# Tuning a minibinder against a MarR family protein

The starting design is a 68-residue minibinder that rests its second and third helices and its tail against a MarR family protein from Amnibacterium. All structures and binding effects here are computed, and none are measured.

Target: MSGESLARGVASELANEGFPRVPAQILLRLMVEPSGAMTSGELSRALELSPAAVSGGVRYLGVLGFVRTDVVPGTRRHVYSLPALPWYASTLSQDRYSPLLAVLEAGLGEVEAGPARDRLAEMAAFFRFLRTEMPRLWEAWQRSRG

Starting design: MKFSYKFKDGKYASRGYQKQIVYFFQERGIDFSDYTEEEKEEFLDEFLLNGSEEEIREFARYNLSFFL

A model of the two together, with the target as the first chain:
């Protein structure tokens, strides 16, 4: 089985789970490119996608932080590659909880003591736990890789 | 062949993809009642190409909460 065939299968499964199809195709094609980098034209030809579809797809991946964009030296062409932080690990490595916790912690003392405040406090405790543990899971994974 | 549900009967693949993307845009006033699957894909491609960066970030944030 070729790397490209496997990449198509994984991209299809990501799409089945709700990941937008064209971005998934681009992401997995980059995963199997030996150099780890491709231009828009190379992606368009390899995936048989229009330049417009590729442009929208890399734009989406860029917003997510799943691709790096560099300029090909001596040209105005962009080259796309995968960042050092793997796209599939973003949930564990990014602090998603601090904005929510800031709101909760700023306002919780103004809520009248009682069941409502207790429920909000429990919610804050849960997200504080996640903020602490998710980076630790990421670190544990990295250590398991040797 | 367990790594692809879409070939069982198609419903699993369509359900997951349609649910997240369709719901996001329907909450924002887009009516997909008459769209084929191809037309929904074309709509998404156009949105990713031409949508504002703020709209793209909002869409990505929505999908992350359900997928990643």
């Amino acid at each position: 089985m070729s790397g490209e065939s496997l990449a198509r299968g994984v991209a299809s499964e990501l799409a089945n789970e709700g990941f937008p199809r064209v971005p998934a195709q681009i992401l997995l094609r980059l995963m199997v490119e030996p150099s780890g980098a491709m231009t828009s034209g190379e992606l368009s030809r390899a995936l048989e996608l229009s330049p417009a579809a590729v442009s929208g797809g890399v734009r989406y991946l860029g917003v997510l932080g799943f691709v790096r964009t560099d300029v090909v030296p001596g040209t105005r062409r962009h080259v796309y590659s995968l960042p050092a932080l793997p796209w599939y690990a973003s949930t564990l490595s990014q602090d998603r909880y601090s904005p929510l916790l800031a709101v909760l912690e700023a306002g919780l003392g103004e809520v009248e003591a009682g069941p409502a405040r207790d429920r909000l406090a429990e919610m804050a405790a849960f997200f504080r736990f996640l903020r602490t543990e998710m980076p630790r899971l990421w670190e544990a994974w990295q250590r398991s890789r040797g | 062949m367990k790594f692809s549900y879409k070939f069982k009967d198609g419903k699993y693949a369509s359900r997951g993809y349609q649910k997240q993307i369709v719901y996001f845009f329907q909450e924002r006033g887009i009516d997909f009642s008459d769209y084929t699957e191809e037309e929904k894909e074309e709509f998404l491609d156009e949105f990713l190409l031409n949508g504002s960066e703020e709209e793209i970030r909002e869409f990505a944030r929505y999908n992350l909460s359900f997928f990643l």

On binder helix 2, L44, L48 and L49 cover a patch formed by target P20, P23, S55, G56 and Y60, while E41 forms a salt bridge with target R21. On helix 3, I56, F59 and A60 gather around target Y60. The binder's backbone hydrogen-bonds to target R59 and T91.

Each variant is compared with the parent, the best design so far.

## 1. R15→P

Our model suggests that R15→P improves recognition of the target. Neither residue makes a steady contact from this loop, but the pose shifts and binder N63 gains a hydrogen bond to the backbone of target G18. Proline may act indirectly by stiffening the loop. It is carried forward.

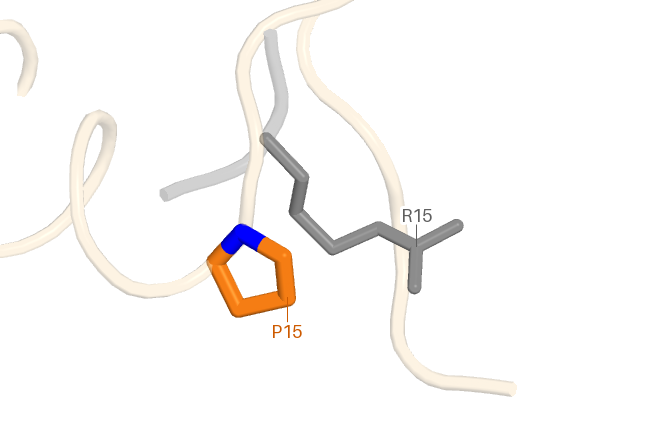
R15→P, with the old binder laid onto the new pose and no target residue close enough to draw; close-ups show old side chains gray, new ones orange and target residues blue. Throughout, dashed lines are the polar contacts of just the one model drawn; the text counts only contacts that most of the models share.

## 2. L49→F/L64→F

L49→F/L64→F is probably a worse binder, by the model's estimate. In the parent, binder L49 lies against target G56 and binder L64 against target L64. The variant cannot be placed reliably; the rings may be too bulky, though either could be responsible.

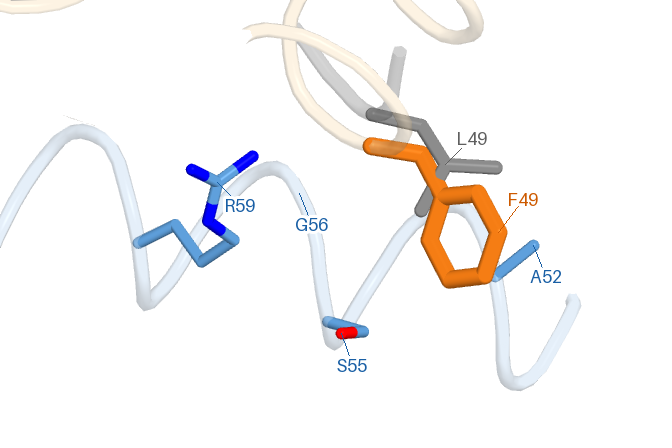
L49→F beside target A52, S55, G56 and R59.

## 3. E41→R/L68→M

E41→R/L68→M appears to compromise predicted binding severely. Binder E41 pairs with target R21 in the parent, and the terminal L68 touches target R96. No dependable pose emerges. Putting one arginine opposite another is a plausible cause, but the methionine's share is unknown.

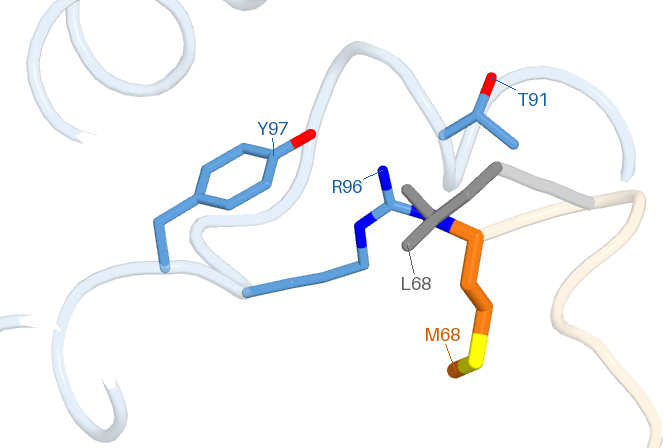
L68→M near target T91, R96 and Y97.

## 4. E41→G/L68→Q

Placed in the parent, E41→G/L68→Q shifts predicted binding unfavorably, and the pose is again uncertain. Glycine cannot pair with target R21 and tends to loosen a helix, while glutamine makes the tail more polar beside target R96. Either could contribute.

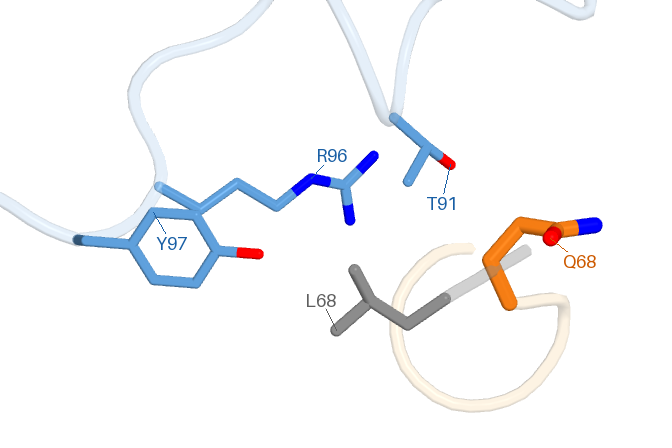
L68→Q, laid onto the parent's pose, near target T91, R96 and Y97.

## 5. G16→K/F59→A

For G16→K/F59→A, predicted binding is much lower. In the parent, binder G16 only grazes target E17 and G18, whereas F59 on helix 3 presses against target P20 and Y60. The variant finds no convincing placement. Removing the ring likely leaves a cavity, although losing a flexible loop glycine could also matter.

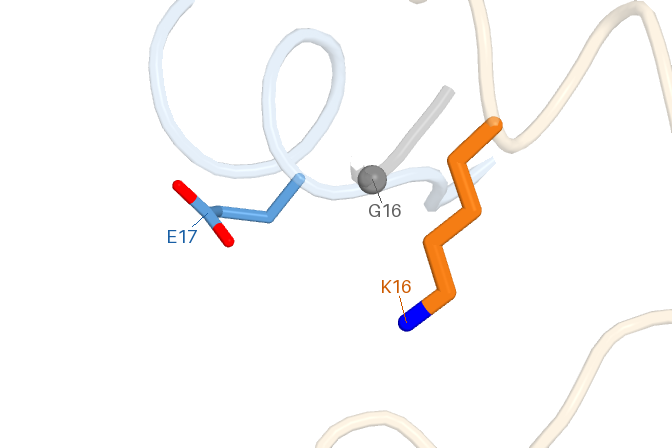
G16→K near target E17.

## 6. L48→F/E53→D/N63→F

Our model suggests that L48→F/E53→D/N63→F hinders recognition. Binder F48 adds target P20 to the leucine's contacts, and D53 forms a salt bridge with target R59. However, F63 merely rests on target G18, giving up asparagine's hydrogen bonds to that residue and target Y60. New contacts alone do not guarantee a better prediction.

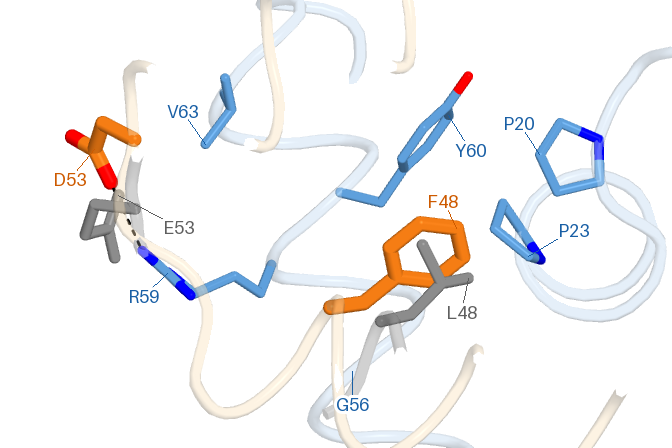
L48→F and E53→D among target P20, P23, G56, R59, Y60 and V63.

## 7. Y17→Q/L64→V

The prediction for Y17→Q/L64→V is a probably weaker binder. In the parent, binder Y17 leans on target G18 and binder L64 meets target L64. Both loop substitutions remove nonpolar surface, which may be why the model cannot settle on a pose.

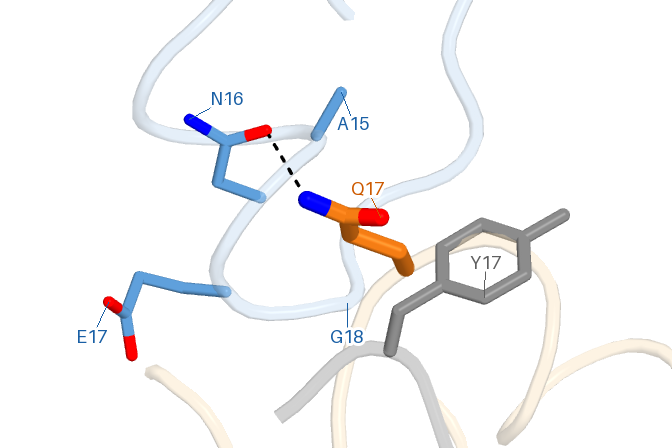
Y17→Q beside target A15, N16, E17 and G18.

## 8. L48→F/N63→T/F67→L

L48→F/N63→T/F67→L appears to boost predicted binding. Binder F48 again spans target P20, P23, G56 and Y60, a surface well suited to a flat ring. In the tail, L67 trades target L14 and F19 for a largely aromatic patch of target F66, W87, Y88, S90 and T91.

Binder T63 loses the asparagine's hydrogen bonds too, so their loss alone seems not to explain variant 6. All three substitutions are carried forward and share the credit.

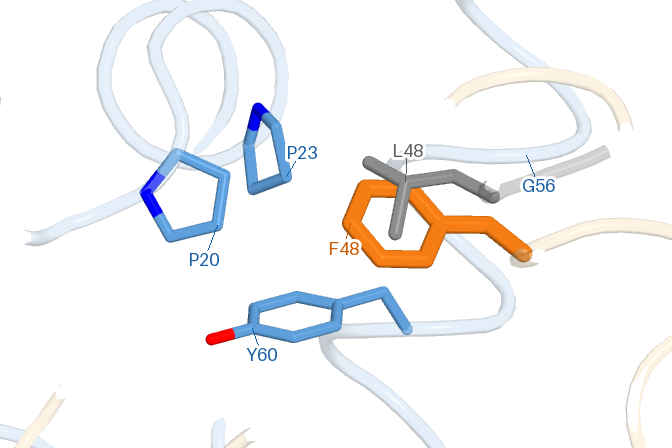
L48→F against target P20, P23, G56 and Y60.

## 9. E41→D/L67→R/L68→F

Adding E41→D/L67→R/L68→F to the parent sharply reduces predicted binding. Binder D41 keeps the salt bridge to target R21, and F68 moves from target Q94 to F127. Binder R67 leaves the aromatic patch and ends up beside target R96. Lost packing and like-charge repulsion make the arginine the leading suspect.

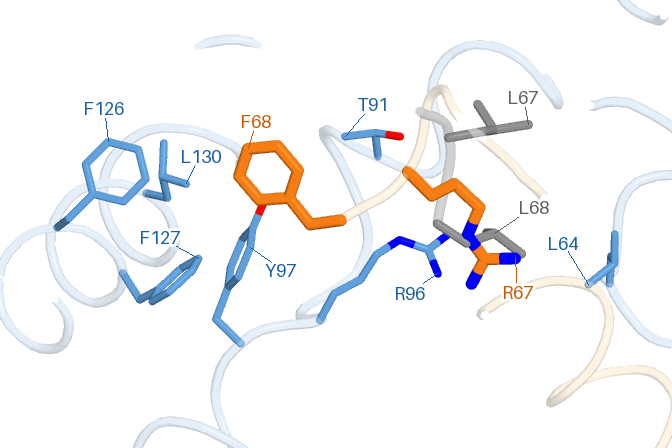
L67→R and L68→F near target T91, R96, Y97 and F127.

## 10. F48→V

For F48→V, modelled binding is far lower. Valine still touches target P20, P23 and Y60 but no longer reaches G56. The pose shifts, and binder L49 loses its packing on target S55 and G56. This lone substitution suggests that position 48 needs enough bulk to seat helix 2.

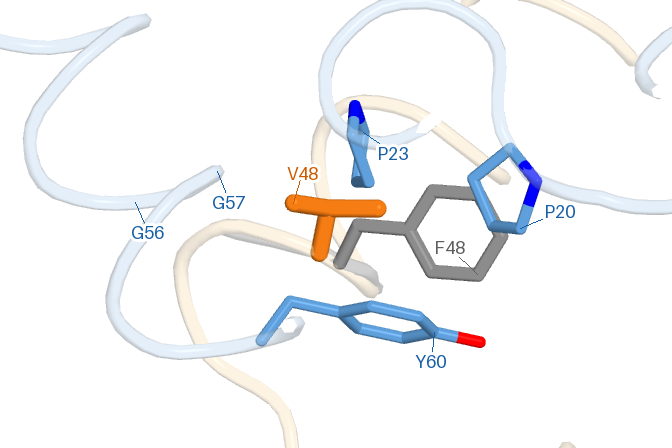
F48→V near target P20, P23, G56 and Y60, with the old binder laid onto the new pose.

## 11. L49→K/L64→M

Our model suggests that L49→K/L64→M weakens recognition. Binder M64 extends from target F19 to P20 and Y60. Binder K49 keeps target S55 and the backbone hydrogen bond to R59, but loses G56. A positive charge near that arginine may be unwelcome, though the methionine could also be at fault.

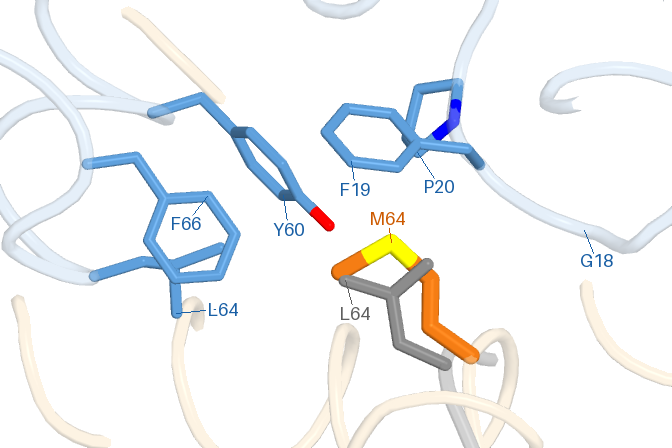
L64→M among target G18, F19, P20, Y60, L64 and F66.

## 12. Y12→V/E41→D

Y12→V/E41→D is probably a better binder, according to the prediction. Binder Y12 only brushes target N16, and valine makes no steady contact. The shorter D41 preserves the salt bridge to target R21. The contacts do not explain the gain, but it makes aspartate an unlikely culprit in variant 9. Both substitutions are carried forward.

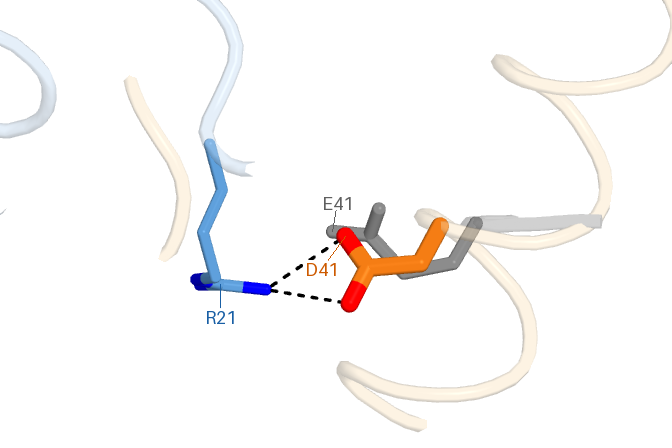
E41→D opposite target R21.

## 13. D41→N/F48→M/G51→N

D41→N/F48→M/G51→N appears to damage predicted binding badly, leaving no trustworthy pose. The substitutions remove the charge facing target R21, replace the ring on target P20 and Y60, and alter a loop residue whose backbone binds target R59. Their effects cannot be separated.

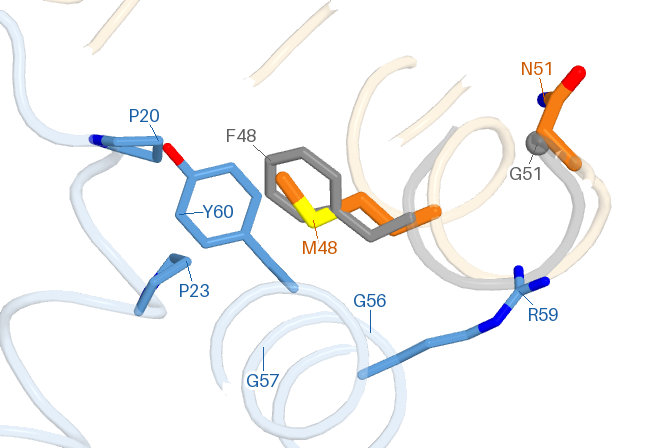
F48→M and G51→N near target P20, P23, G56, R59 and Y60.

## 14. D45→T/G51→A

Introduced into the parent, D45→T/G51→A shifts predicted binding favorably. Binder D45 touches target A53, while T45 reaches both A52 and A53; an uncharged, methyl-bearing side chain plausibly suits these alanines. Binder A51 retains the backbone hydrogen bond to target R59, and D41 gains target V22. The pair is carried forward.

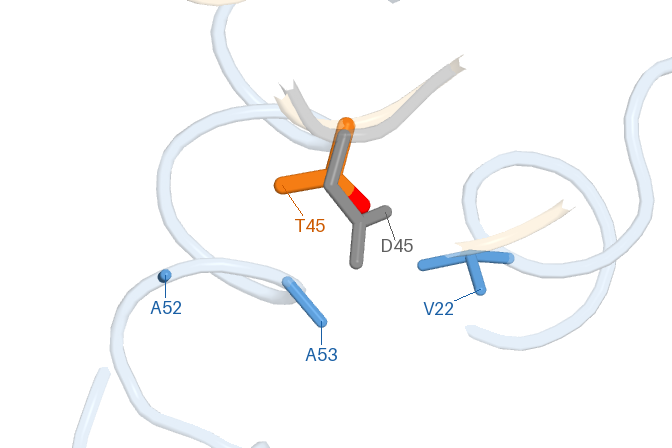
D45→T beside target V22, A52 and A53.

## 15. I21→W/F59→L/F66→Y

For I21→W/F59→L/F66→Y, predicted binding falls steeply. Binder W21, like the isoleucine, hardly meets the target, and Y66 stays on target E17. Binder L59, however, loses target P20 and only skims Y60. Together with variant 5, this points to a need for the ring at 59, though neither tests it alone.

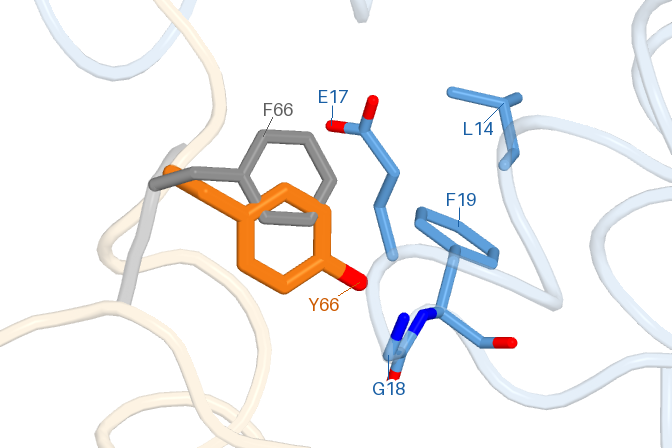
F66→Y near target L14, E17, G18 and F19.

## 16. L64→F

Our model suggests that L64→F impairs recognition. The ring keeps target F19 and adds G18, but binder Q18 loses target G18, and binder L67 loses target W87 and Y88. The extra bulk seems to displace useful contacts nearby.

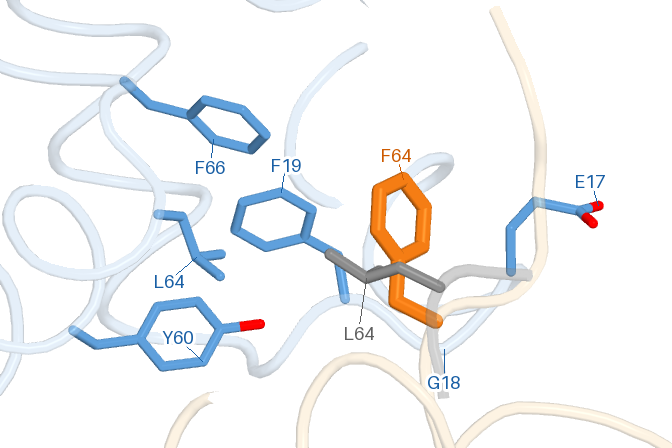
L64→F among target E17, G18, F19, Y60, L64 and F66.

## 17. K40→F/D41→E/L64→F

The computed reading of K40→F/D41→E/L64→F is a probably poorer binder. Binder position 40 makes no steady contact either way, and E41 keeps target R21 but loses V22. Binder F64 spreads over target E17, G18 and F19 as binder Q18, F66 and L67 lose contacts, echoing variant 16.

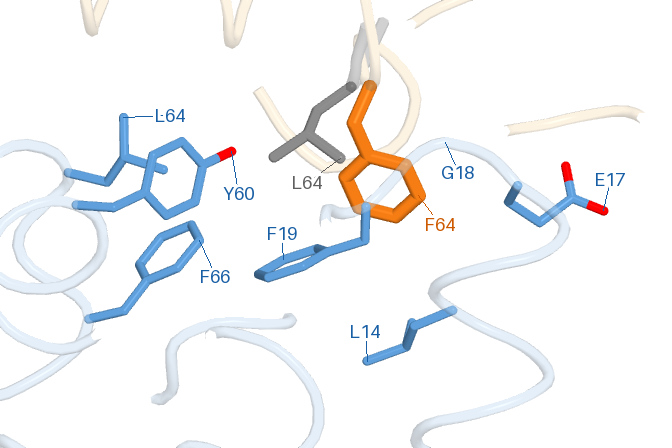
L64→F near target L14, E17, G18, F19 and Y60.

## 18. N50→K

N50→K appears to be neutral for predicted binding. At the end of binder helix 2, both side chains scarcely touch target R59, which may be why the added charge matters little. The parent is retained.

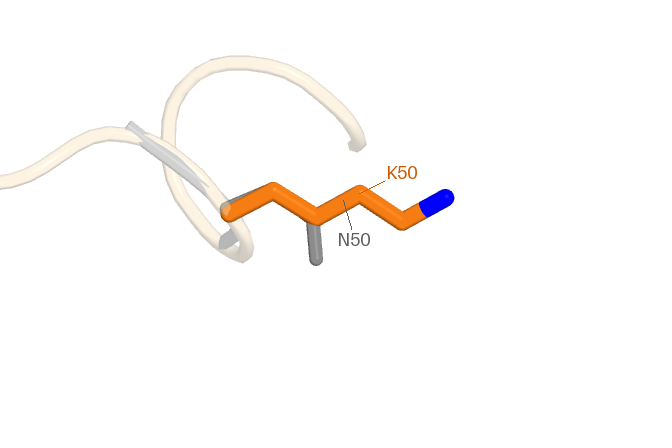
N50→K, with no target residue close enough to draw.

## What this target wants

The best design is variant 14, predicted to bind far better than the start, with a confidently modelled interface. It carries Y12→V/R15→P/E41→D/D45→T/L48→F/G51→A/N63→T/F67→L.

Final design: MKFSYKFKDGKVASPGYQKQIVYFFQERGIDFSDYTEEEKDEFLTEFFLNASEEEIREFARYTLSFLL

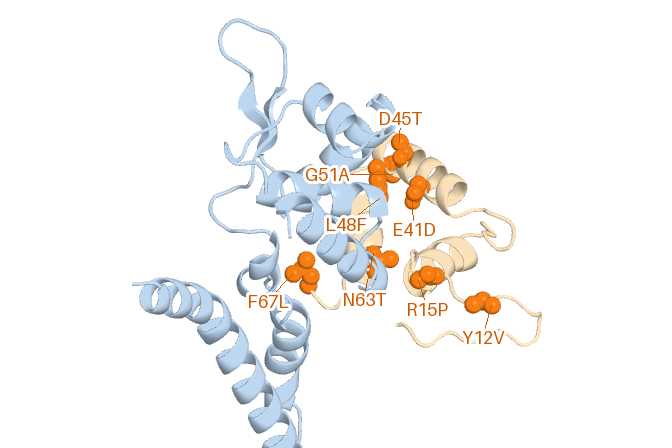
The final complex, with the target pale blue, the binder pale orange and side chains that differ from the start as orange spheres.

The predictions favor a nonpolar core over target P20, P23, G56 and Y60, with phenylalanine at binder 48 and probably at 59. Binder L49 and I56 flank this core, and the backbone at 48, 49 and 51 hydrogen-bonds to target R59.

Around it, they favor an acid at binder 41 facing target R21, threonine at 45 against target A52 and A53, and leucines at 64 and 67, resting on target F19 and the W87/Y88 patch respectively. Away from direct contact, they also favor proline at binder 15.

The clearest things to avoid are shrinking binder 48 to valine and enlarging 64 to phenylalanine, each tested alone. Combined substitutions also argue against smaller residues at 59, removing the acid at 41, and positive charges at 41, 49 or 67, where the target presents arginines of its own.